Designing a minibinder against a Pseudonocardia SsgA family protein

The target is an SsgA family sporulation and cell division regulator from Pseudonocardia. The site spans several strands, their neighboring loops and part of a helix.

Target sequence, possibly one domain of the protein: MTENTKTDSVQQDMFAVLHGQETPLLTRWTYRADDPFAVMMSIARPSGRWIDWLISRDLVDEGLTAPAGIGDVRLTPFTDDEFDVLEVKIGDDEGFASLEFDRDLIERFLDATYEIVAAGAESTVIDVEAEIEKITNSCAG

Starting design, a minibinder of 77 residues: MKIFYGIDKRVFRKFKRLVDEAAEEFGVDLEGDFDEEELEDVFSEALKKLGFEFDDEEYEELMYEIFIRNYLEYWRQ

Folding the sequences together gives this model.
């Protein structure tokens, strides 16, 4: 009998404005309670293929109020005219794509994730001893 | 699972302008009498003007649903 595991999750579809492009990109932000420290940002290409980026939930939250991140994911809040924007830069040393999001939509997404797993409660969802046992078994091989 | 849809305010402002342009091109009075086919033609043209190209019918349906649903439910009400 297959157990119907219904992991609490949030999905929010929203557009990003890609720097240098006139056409907005459809993105999909996903949060799952069984991976409570991370959010998934998926970017739709016109061909229908999605490209996934895993981002720390804490990093996104920090980026809403101040520049955050120094690696492959960097977030910067700013206000453009009357719009509150979150810039998400993704990439590497060869180049970054700059995606601009409506910051209110990102805040709405995070609020929904916190209704599932509150900030600071992430470790209560993960069975730490079970995860340690997995690592120990892998190293024993 | 909670599923939300959102449209960027800057993107929506551009889309609304393109809808007005397409309506003028097609001779559709969005504040008067029109039928569903006229509205669909206007929205489809506005999406093309926005730059969307569709290779996948499922992706195309999703894009129409997102834009049209948000336009009718959020900005016309």
């Amino acid at each position: 009998m297959t157990e119907n595991t219904k992991t609490d999750s949030v999905q929010q579809d929203m557009f990003a404005v890609l720097h240098g492009q006139e056409t907005p990109l459809l993105t999909r932000w996903t949060y799952r309670a069984d991976d409570p420290f991370a959010v998934m940002m998926s970017i739709a290409r016109p061909s229908g293929r999605w490209i996934d980026w895993l981002i720390s939930r804490d990093l996104v939250d920090e980026g809403l109020t101040a520049p955050a991140g120094i690696g492959d994911v960097r977030l910067t809040p700013f206000t453009d005219d009357e719009f509150d924007v979150l810039e998400v830069k993704i990439g590497d040393d060869e180049g970054f794509a700059s995606l601009e999001f409506d910051r209110d939509l990102i805040e709405r997404f995070l609020d929904a994730t916190y209704e599932i797993v509150a900030a600071g409660a992430e470790s209560t969802v993960i069975d730490v001893e079970a995860e340690i046992e997995k690592i120990t078994n892998s190293c024993a091989g | 699972m909670k599923i939300f849809y959102g449209i960027d305010k800057r993107v929506f402002r551009k889309f609304k302008r393109l809808v007005d342009e397409a309506a003028e091109e097609f001779g559709v009075d969005l504040e008067g009498d029109f039928d569903e086919e006229e509205l669909e033609d206007v929205f489809s043209e506005a999406l093309k003007k926005l730059g969307f190209e569709f290779d996948d019918e499922e992706y195309e349906e999703l894009m129409y649903e997102i834009f049209i649903r948000n336009y009718l439910e959020y900005w016309r009400q």

All structures and outcomes here come from computational assessment of the interface, not from experiment. The starting design has no reliable predicted placement on the target. Each step mutates the current lead, meaning the best binder so far, and is compared with it.

Step 1, K2->R/F4->Y/L50->M, ranks better and becomes the current lead. The binder now settles into a defined position. Its R2 and Y4 form backbone hydrogen bonds along the target strand at S9, Q11 and D13, and R2 makes a salt bridge with target E115. Y4 rests against target V10, Q12 and A112, and M50 against target P24. The mutations arrive together, so none can take sole credit.

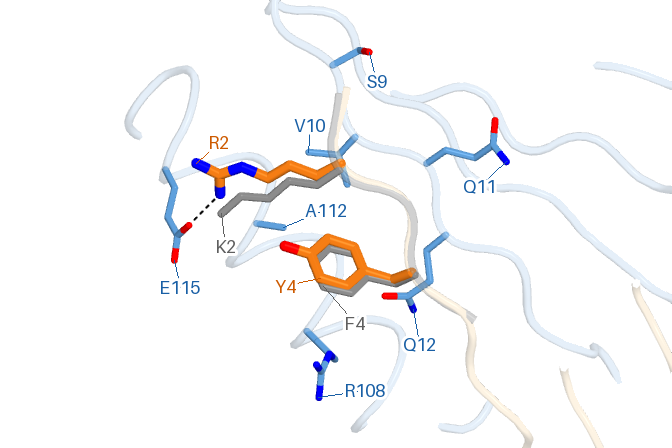
F4->Y and K2->R beside target S9, V10, Q11, Q12, A112 and E115, with old side chains gray, new ones orange and target residues blue. Each close-up shows one of several predicted models, with close polar atoms joined by dashes; the discussion ignores those that don't recur across predictions.

Step 2, R13->V/F52->Y/F67->L, ranks about the same and is not kept. Valine gives up the salt bridge of R13 with target E82 and its packing on F83. Y52 loses target F15 but hydrogen bonds to the P24 backbone, while L67 stays against F15. Gains and losses may cancel.

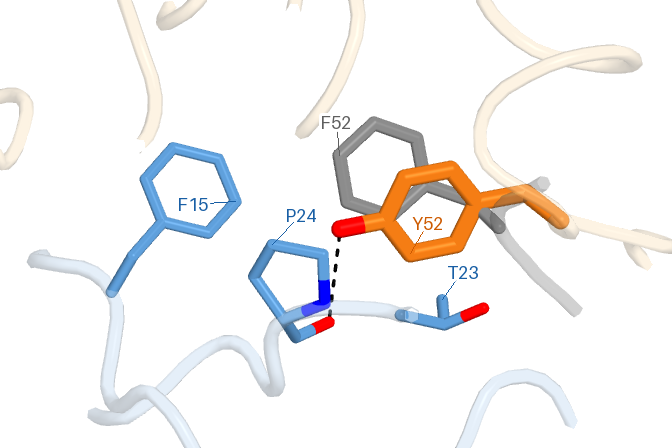
F52->Y with target F15, T23 and P24.

In step 3, M1->W/K14->Y/Y59->P is predicted to weaken binding, and the binder's placement becomes uncertain. M1 and K14 only graze the target, whereas Y59 lies against target L26, G48 and W50 and hydrogen bonds to W50. Proline removes that ring and could distort the binder's third helix, making it a likely but unproven cause.

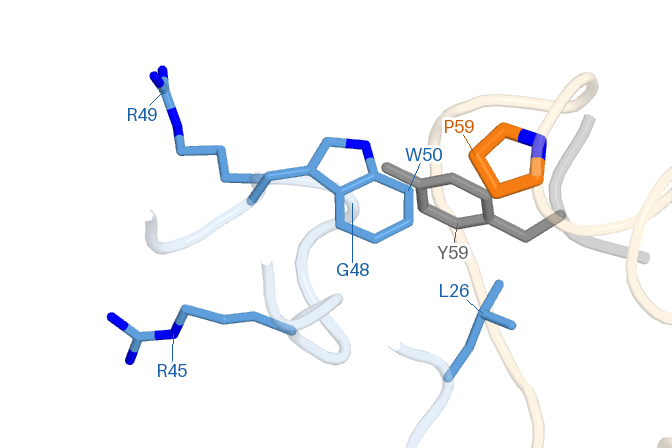
Y59->P with target L26, G48 and W50.

Step 4 tries G6->E, which ranks worse. In the current lead, G6 forms a backbone hydrogen bond with target D13, but the variant yields no dependable complex. A close backbone approach may favor glycine, which needs little room and adopts conformations that other residues find difficult.

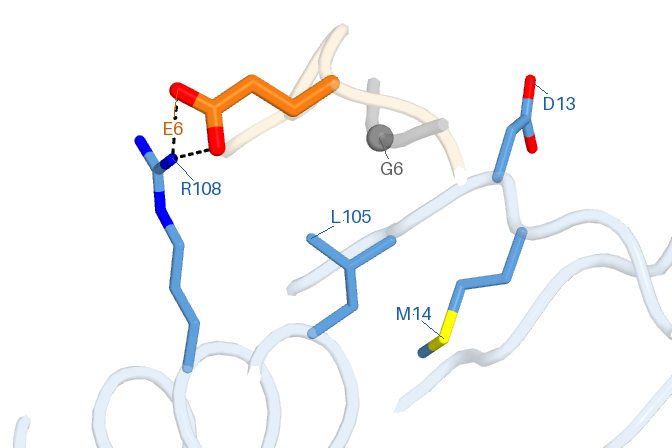
G6->E near target D13, M14, L105 and R108.

With Y4->F/R13->K in step 5, the ranking is essentially unchanged and the current lead stays. F4 reproduces the packing and backbone bonds of tyrosine, suggesting that the hydroxyl is dispensable. K13 loses the salt bridge to target E82 and only brushes F83, at little apparent cost.

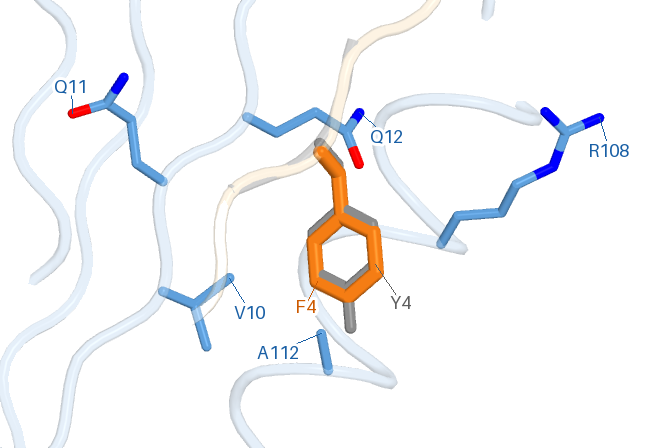
Y4->F with target V10, Q11, Q12 and A112.

Step 6, Y5->E/R10->P/F52->I, ranks far worse, with no convincing placement. The mutations replace Y5 beside target D13, F52 against target F15, T23 and P24, and R10, which forms salt bridges with target D80 and E100. Proline removes that positive charge and may disturb the first helix, while E5 could repel target D13. These effects cannot be separated.

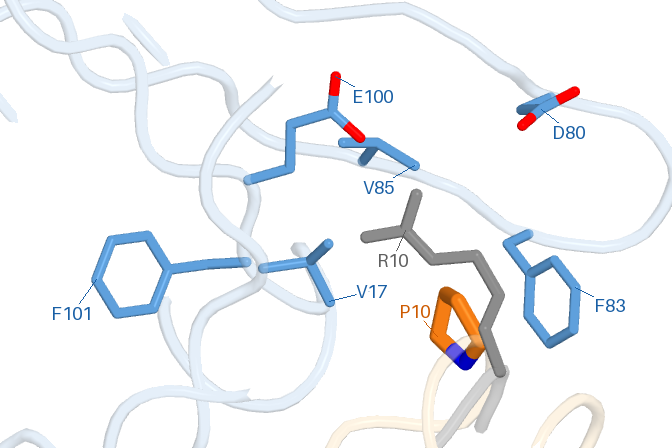
R10->P with target D80, F83, V85 and E100.

Step 7 makes I66->A, and predicted binding weakens. I66 lies against target F15, but alanine keeps no consistent contact, and binder Y59 also loses target W50. Position 66 seems to need enough length to reach the target surface.

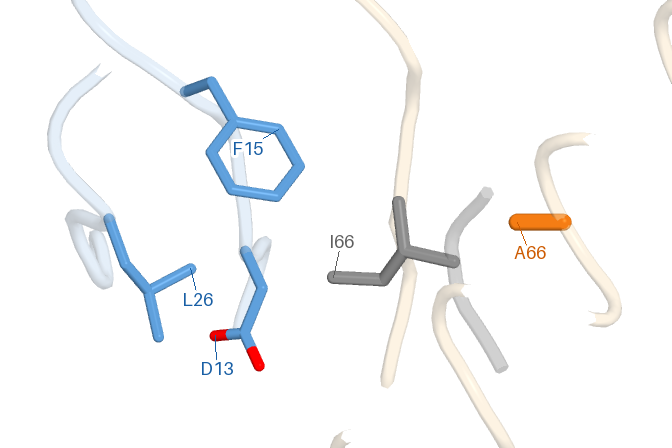
I66->A near target D13, F15 and L26.

In step 8, F52->V/E53->L ranks roughly level with the current lead and is set aside. V52 still meets target F15 and P24, so a ring appears unnecessary there. L53 packs against target P46, which glutamate only skims, but binder M63 loses target L26, possibly offsetting the gain.

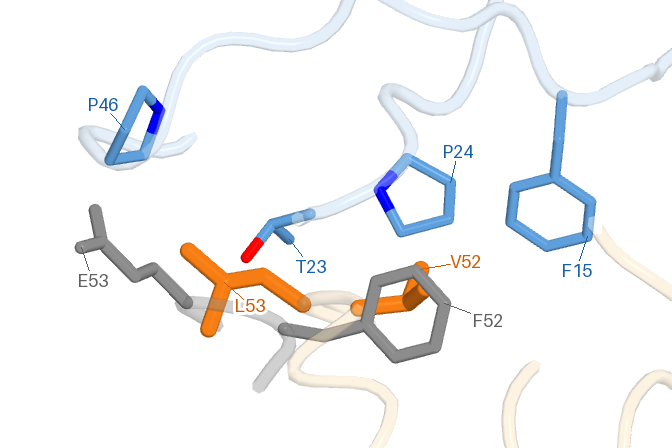
F52->V and E53->L with target F15, T23, P24 and P46.

Step 9, V11->K/F67->W, is predicted to weaken binding greatly, and the binder no longer docks reliably. V11 and F67 both contact target F15, and V11 also meets P24. Lysine would bring a charge into this nonpolar patch and tryptophan could crowd it, so either or both may be responsible.

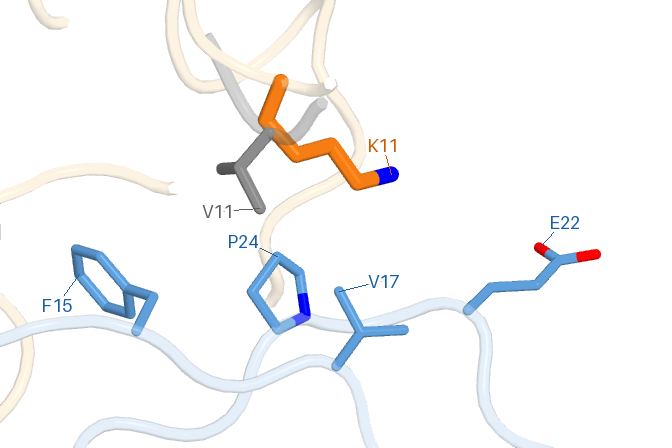
V11->K with target F15, V17, E22 and P24.

For step 10, D8->R/I66->Y ranks far worse and leaves the complex unresolved. Binder D8 sits close to target D102, so reversing its charge might seem attractive. Yet D8 also packs on D102 and hydrogen bonds to its backbone, a fit that the much longer arginine may not reproduce. A rigid tyrosine at 66 could also sit poorly against target F15.

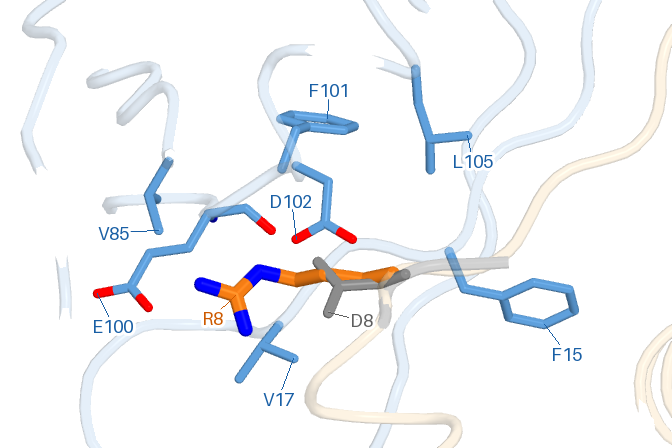
D8->R with target F15, E100, D102 and L105.

In step 11, I66->R is predicted to strengthen binding and is carried forward. Arginine keeps the packing on target F15 and adds a salt bridge with D13, despite the nearby positive charge of target R28. Its long, flexible stem and charged tip apparently suit a spot where an aromatic residue borders an acidic one. Other contacts shift too, with binder G51 gaining a hydrogen bond to target T23 and binder Y59 leaving target W50.

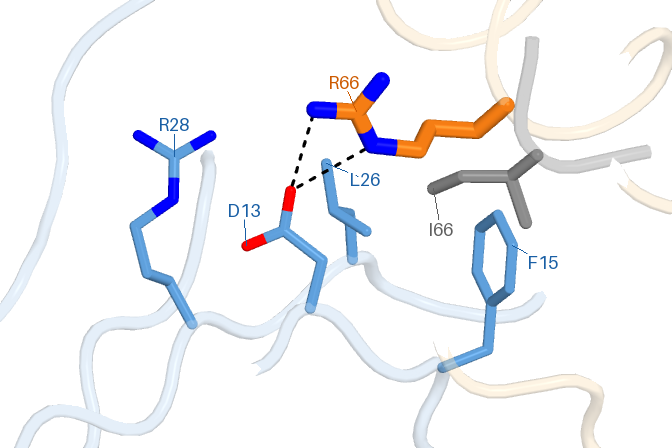
I66->R with target D13, F15, L26 and R28.

Step 12, M1->P/E53->V, ranks better and becomes the current lead. Where methionine packs on target S9 and Q11, proline only grazes S9, and V53 loses a faint contact with target P46. Binder R2 gains packing on target V10, but the contacts do not clearly explain the improvement.

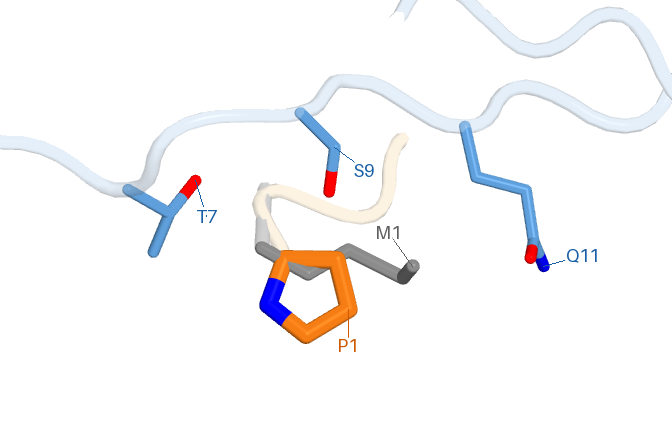
M1->P near target T7, S9 and Q11.

With R2->Y/M50->Y in step 13, predicted binding strengthens, and both mutations are kept. Y50 spreads across target E22, T23 and P24, a broader surface than methionine covers. Y2 gives up the backbone bonds to target S9 and Q11 and the salt bridge with E115, leaving only light contact. Elsewhere, binder I3 gains packing on target Q11, and binder R13 a salt bridge with target D81. The wider coverage by Y50 is a plausible explanation, though neither mutation is tested alone.

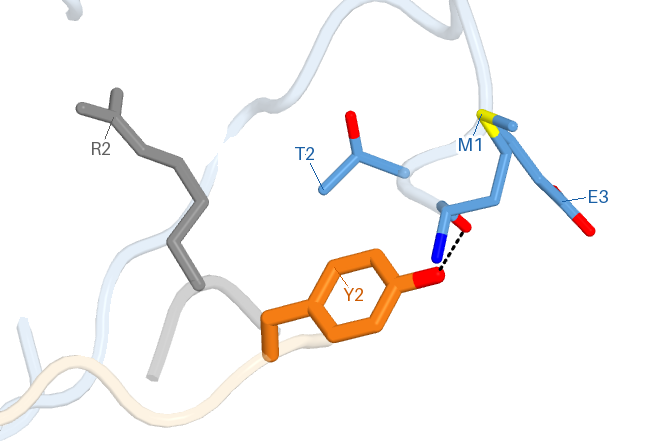
R2->Y near target M1, T2 and E3, with the old binder laid onto the new pose.

Step 14, G6->D/F12->Y, ranks far worse. Position 6 touches the target only lightly before and after, and position 12 has no lasting contact with either ring. The losses appear nearby: binder I3 leaves target Q11, and binder Y4 loses its packing on V10 and backbone bond to Q11. The mutations may be unsettling the pairing with the target strand.

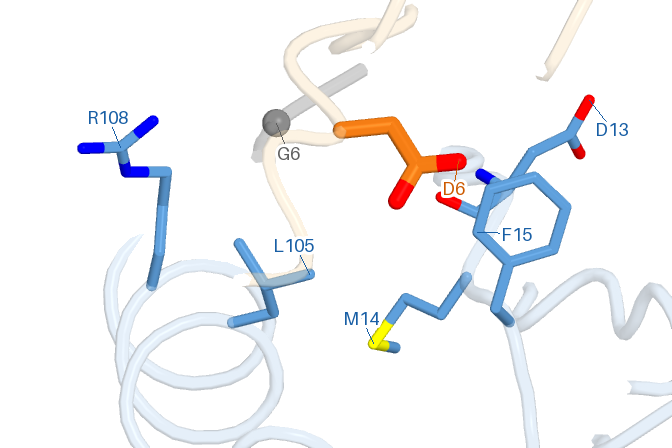
G6->D with target D13, F15, L105 and R108.

In step 15, D8->M/R10->N/Y59->E is predicted to weaken binding sharply, and no trustworthy placement remains. In the current lead, D8 meets target F15 and D102, R10 bridges to target D80 and E100, and Y59 lies along target A44, R45 and P46. Removing a positive charge and adding a negative one probably suits this acidic target poorly, and lost packing may add to the cost.

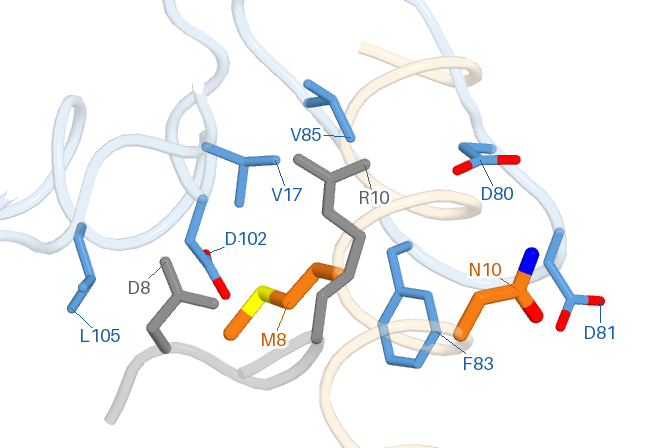
D8->M and R10->N near target D80, F83, V85 and D102, with the variant laid onto the earlier design's pose.

Step 16 applies Y2->R/F43->L/Y50->M and ranks far worse. R2 recovers its backbone bonds and its salt bridge with target E115, but M50 covers less of the target loop, and the I3 and R13 contacts gained in step 13 disappear. Restoring attractive polar contacts is evidently not enough. Position 43 makes no steady contact with the target, so any harm from leucine presumably comes through the binder's own fold.

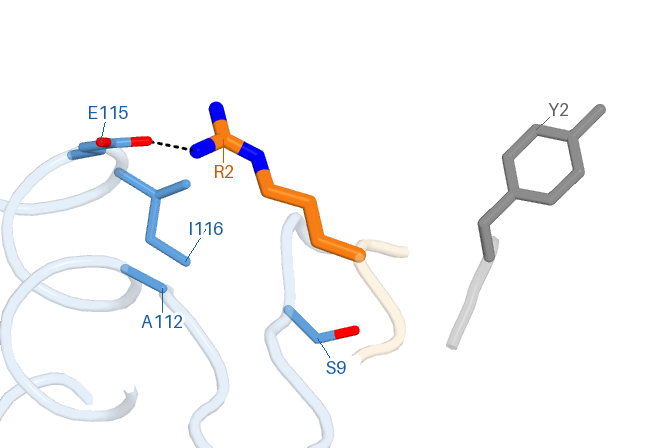
Y2->R near target S9, A112 and E115, with the old binder laid onto the new pose.

In step 17, G6->D alone ranks worse. Aspartate packs on target L105 and forms a salt bridge with R108, yet binder F67 loses target P24 and binder N70 loses target F15, although M63 picks up F15. As with glutamate, a side chain here may disturb how the binder sits. The larger drop in step 14 suggests that F12->Y adds a cost in that combination.

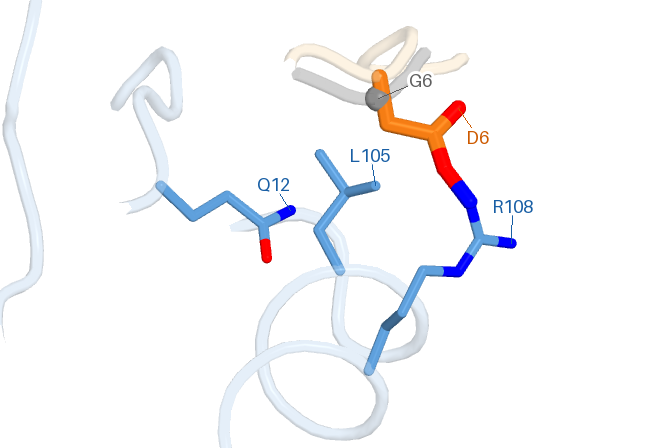
G6->D with target Q12, L105 and R108.

Step 18, V11->Y/Y59->M, is predicted to weaken binding greatly, leaving the binder without a well-defined position. Tyrosine may be too large for the space V11 fills against target F15 and P24, and methionine may not replace the flat ring of Y59 along target A44 to P46. Their separate contributions are unknown.

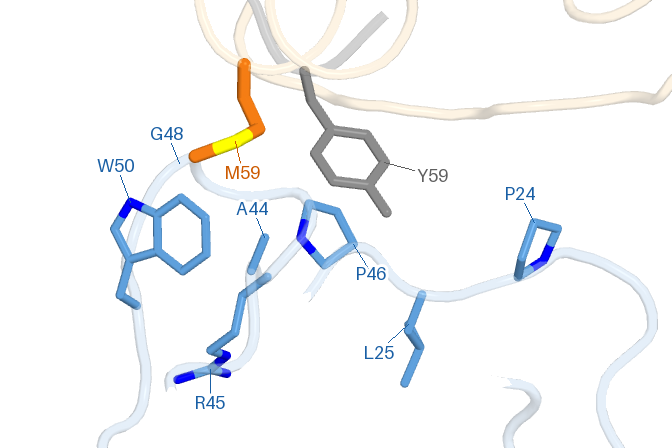
Y59->M with target A44, R45, P46 and W50.

The best design overall is the one from step 13, which ranks far better than the start and has a confidently predicted interface. Relative to the start, it carries M1->P/K2->Y/F4->Y/L50->Y/E53->V/I66->R.

Final sequence: PYIYYGIDKRVFRKFKRLVDEAAEEFGVDLEGDFDEEELEDVFSEALKKYGFVFDDEEYEELMYERFIRNYLEYWRQ

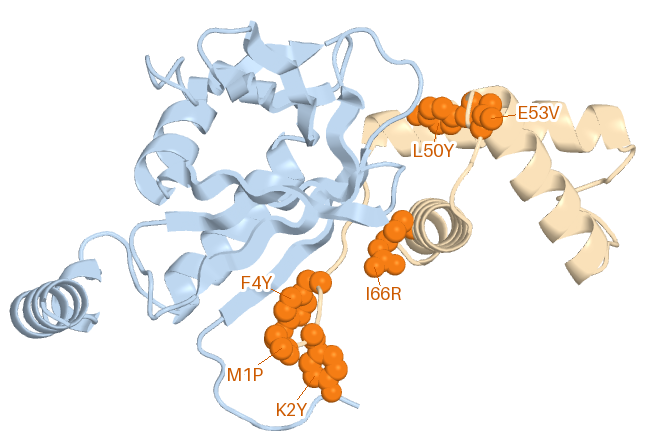
The whole final complex, with the target pale blue, the binder pale orange and side chains that differ from the start as orange spheres.

The predictions favor a binder that pairs with the target's strand, covers its nonpolar patch and complements its acidic residues. Binder I3, Y4 and Y5 lie along target V10 to D13, with position 4 supplying backbone hydrogen bonds and accepting either tyrosine or phenylalanine. Glycine is preferred at 6. A compact V11 and F67 cover target F15 and P24, tyrosine at 50 spans target E22 to P24, and Y59 lies along target A44 to P46. Position 52 tolerates a smaller nonpolar side chain. At 66, arginine is the best residue tried, combining packing on target F15 with a salt bridge to D13.

On the binder's first helix, positive K9, R10 and R13 meet target D80 to E82, E100, D102 and D104. R13 appears replaceable, while every variant altering D8, R10, V11 or Y59 ranks worse, always in company with other mutations. The predictions argue against acidic residues at 6, alanine at 66 and, less directly, proline in the contacting helices or charge and bulk at 11. They do not reward every new salt bridge, so each is best judged alongside what happens to the rest of the interface.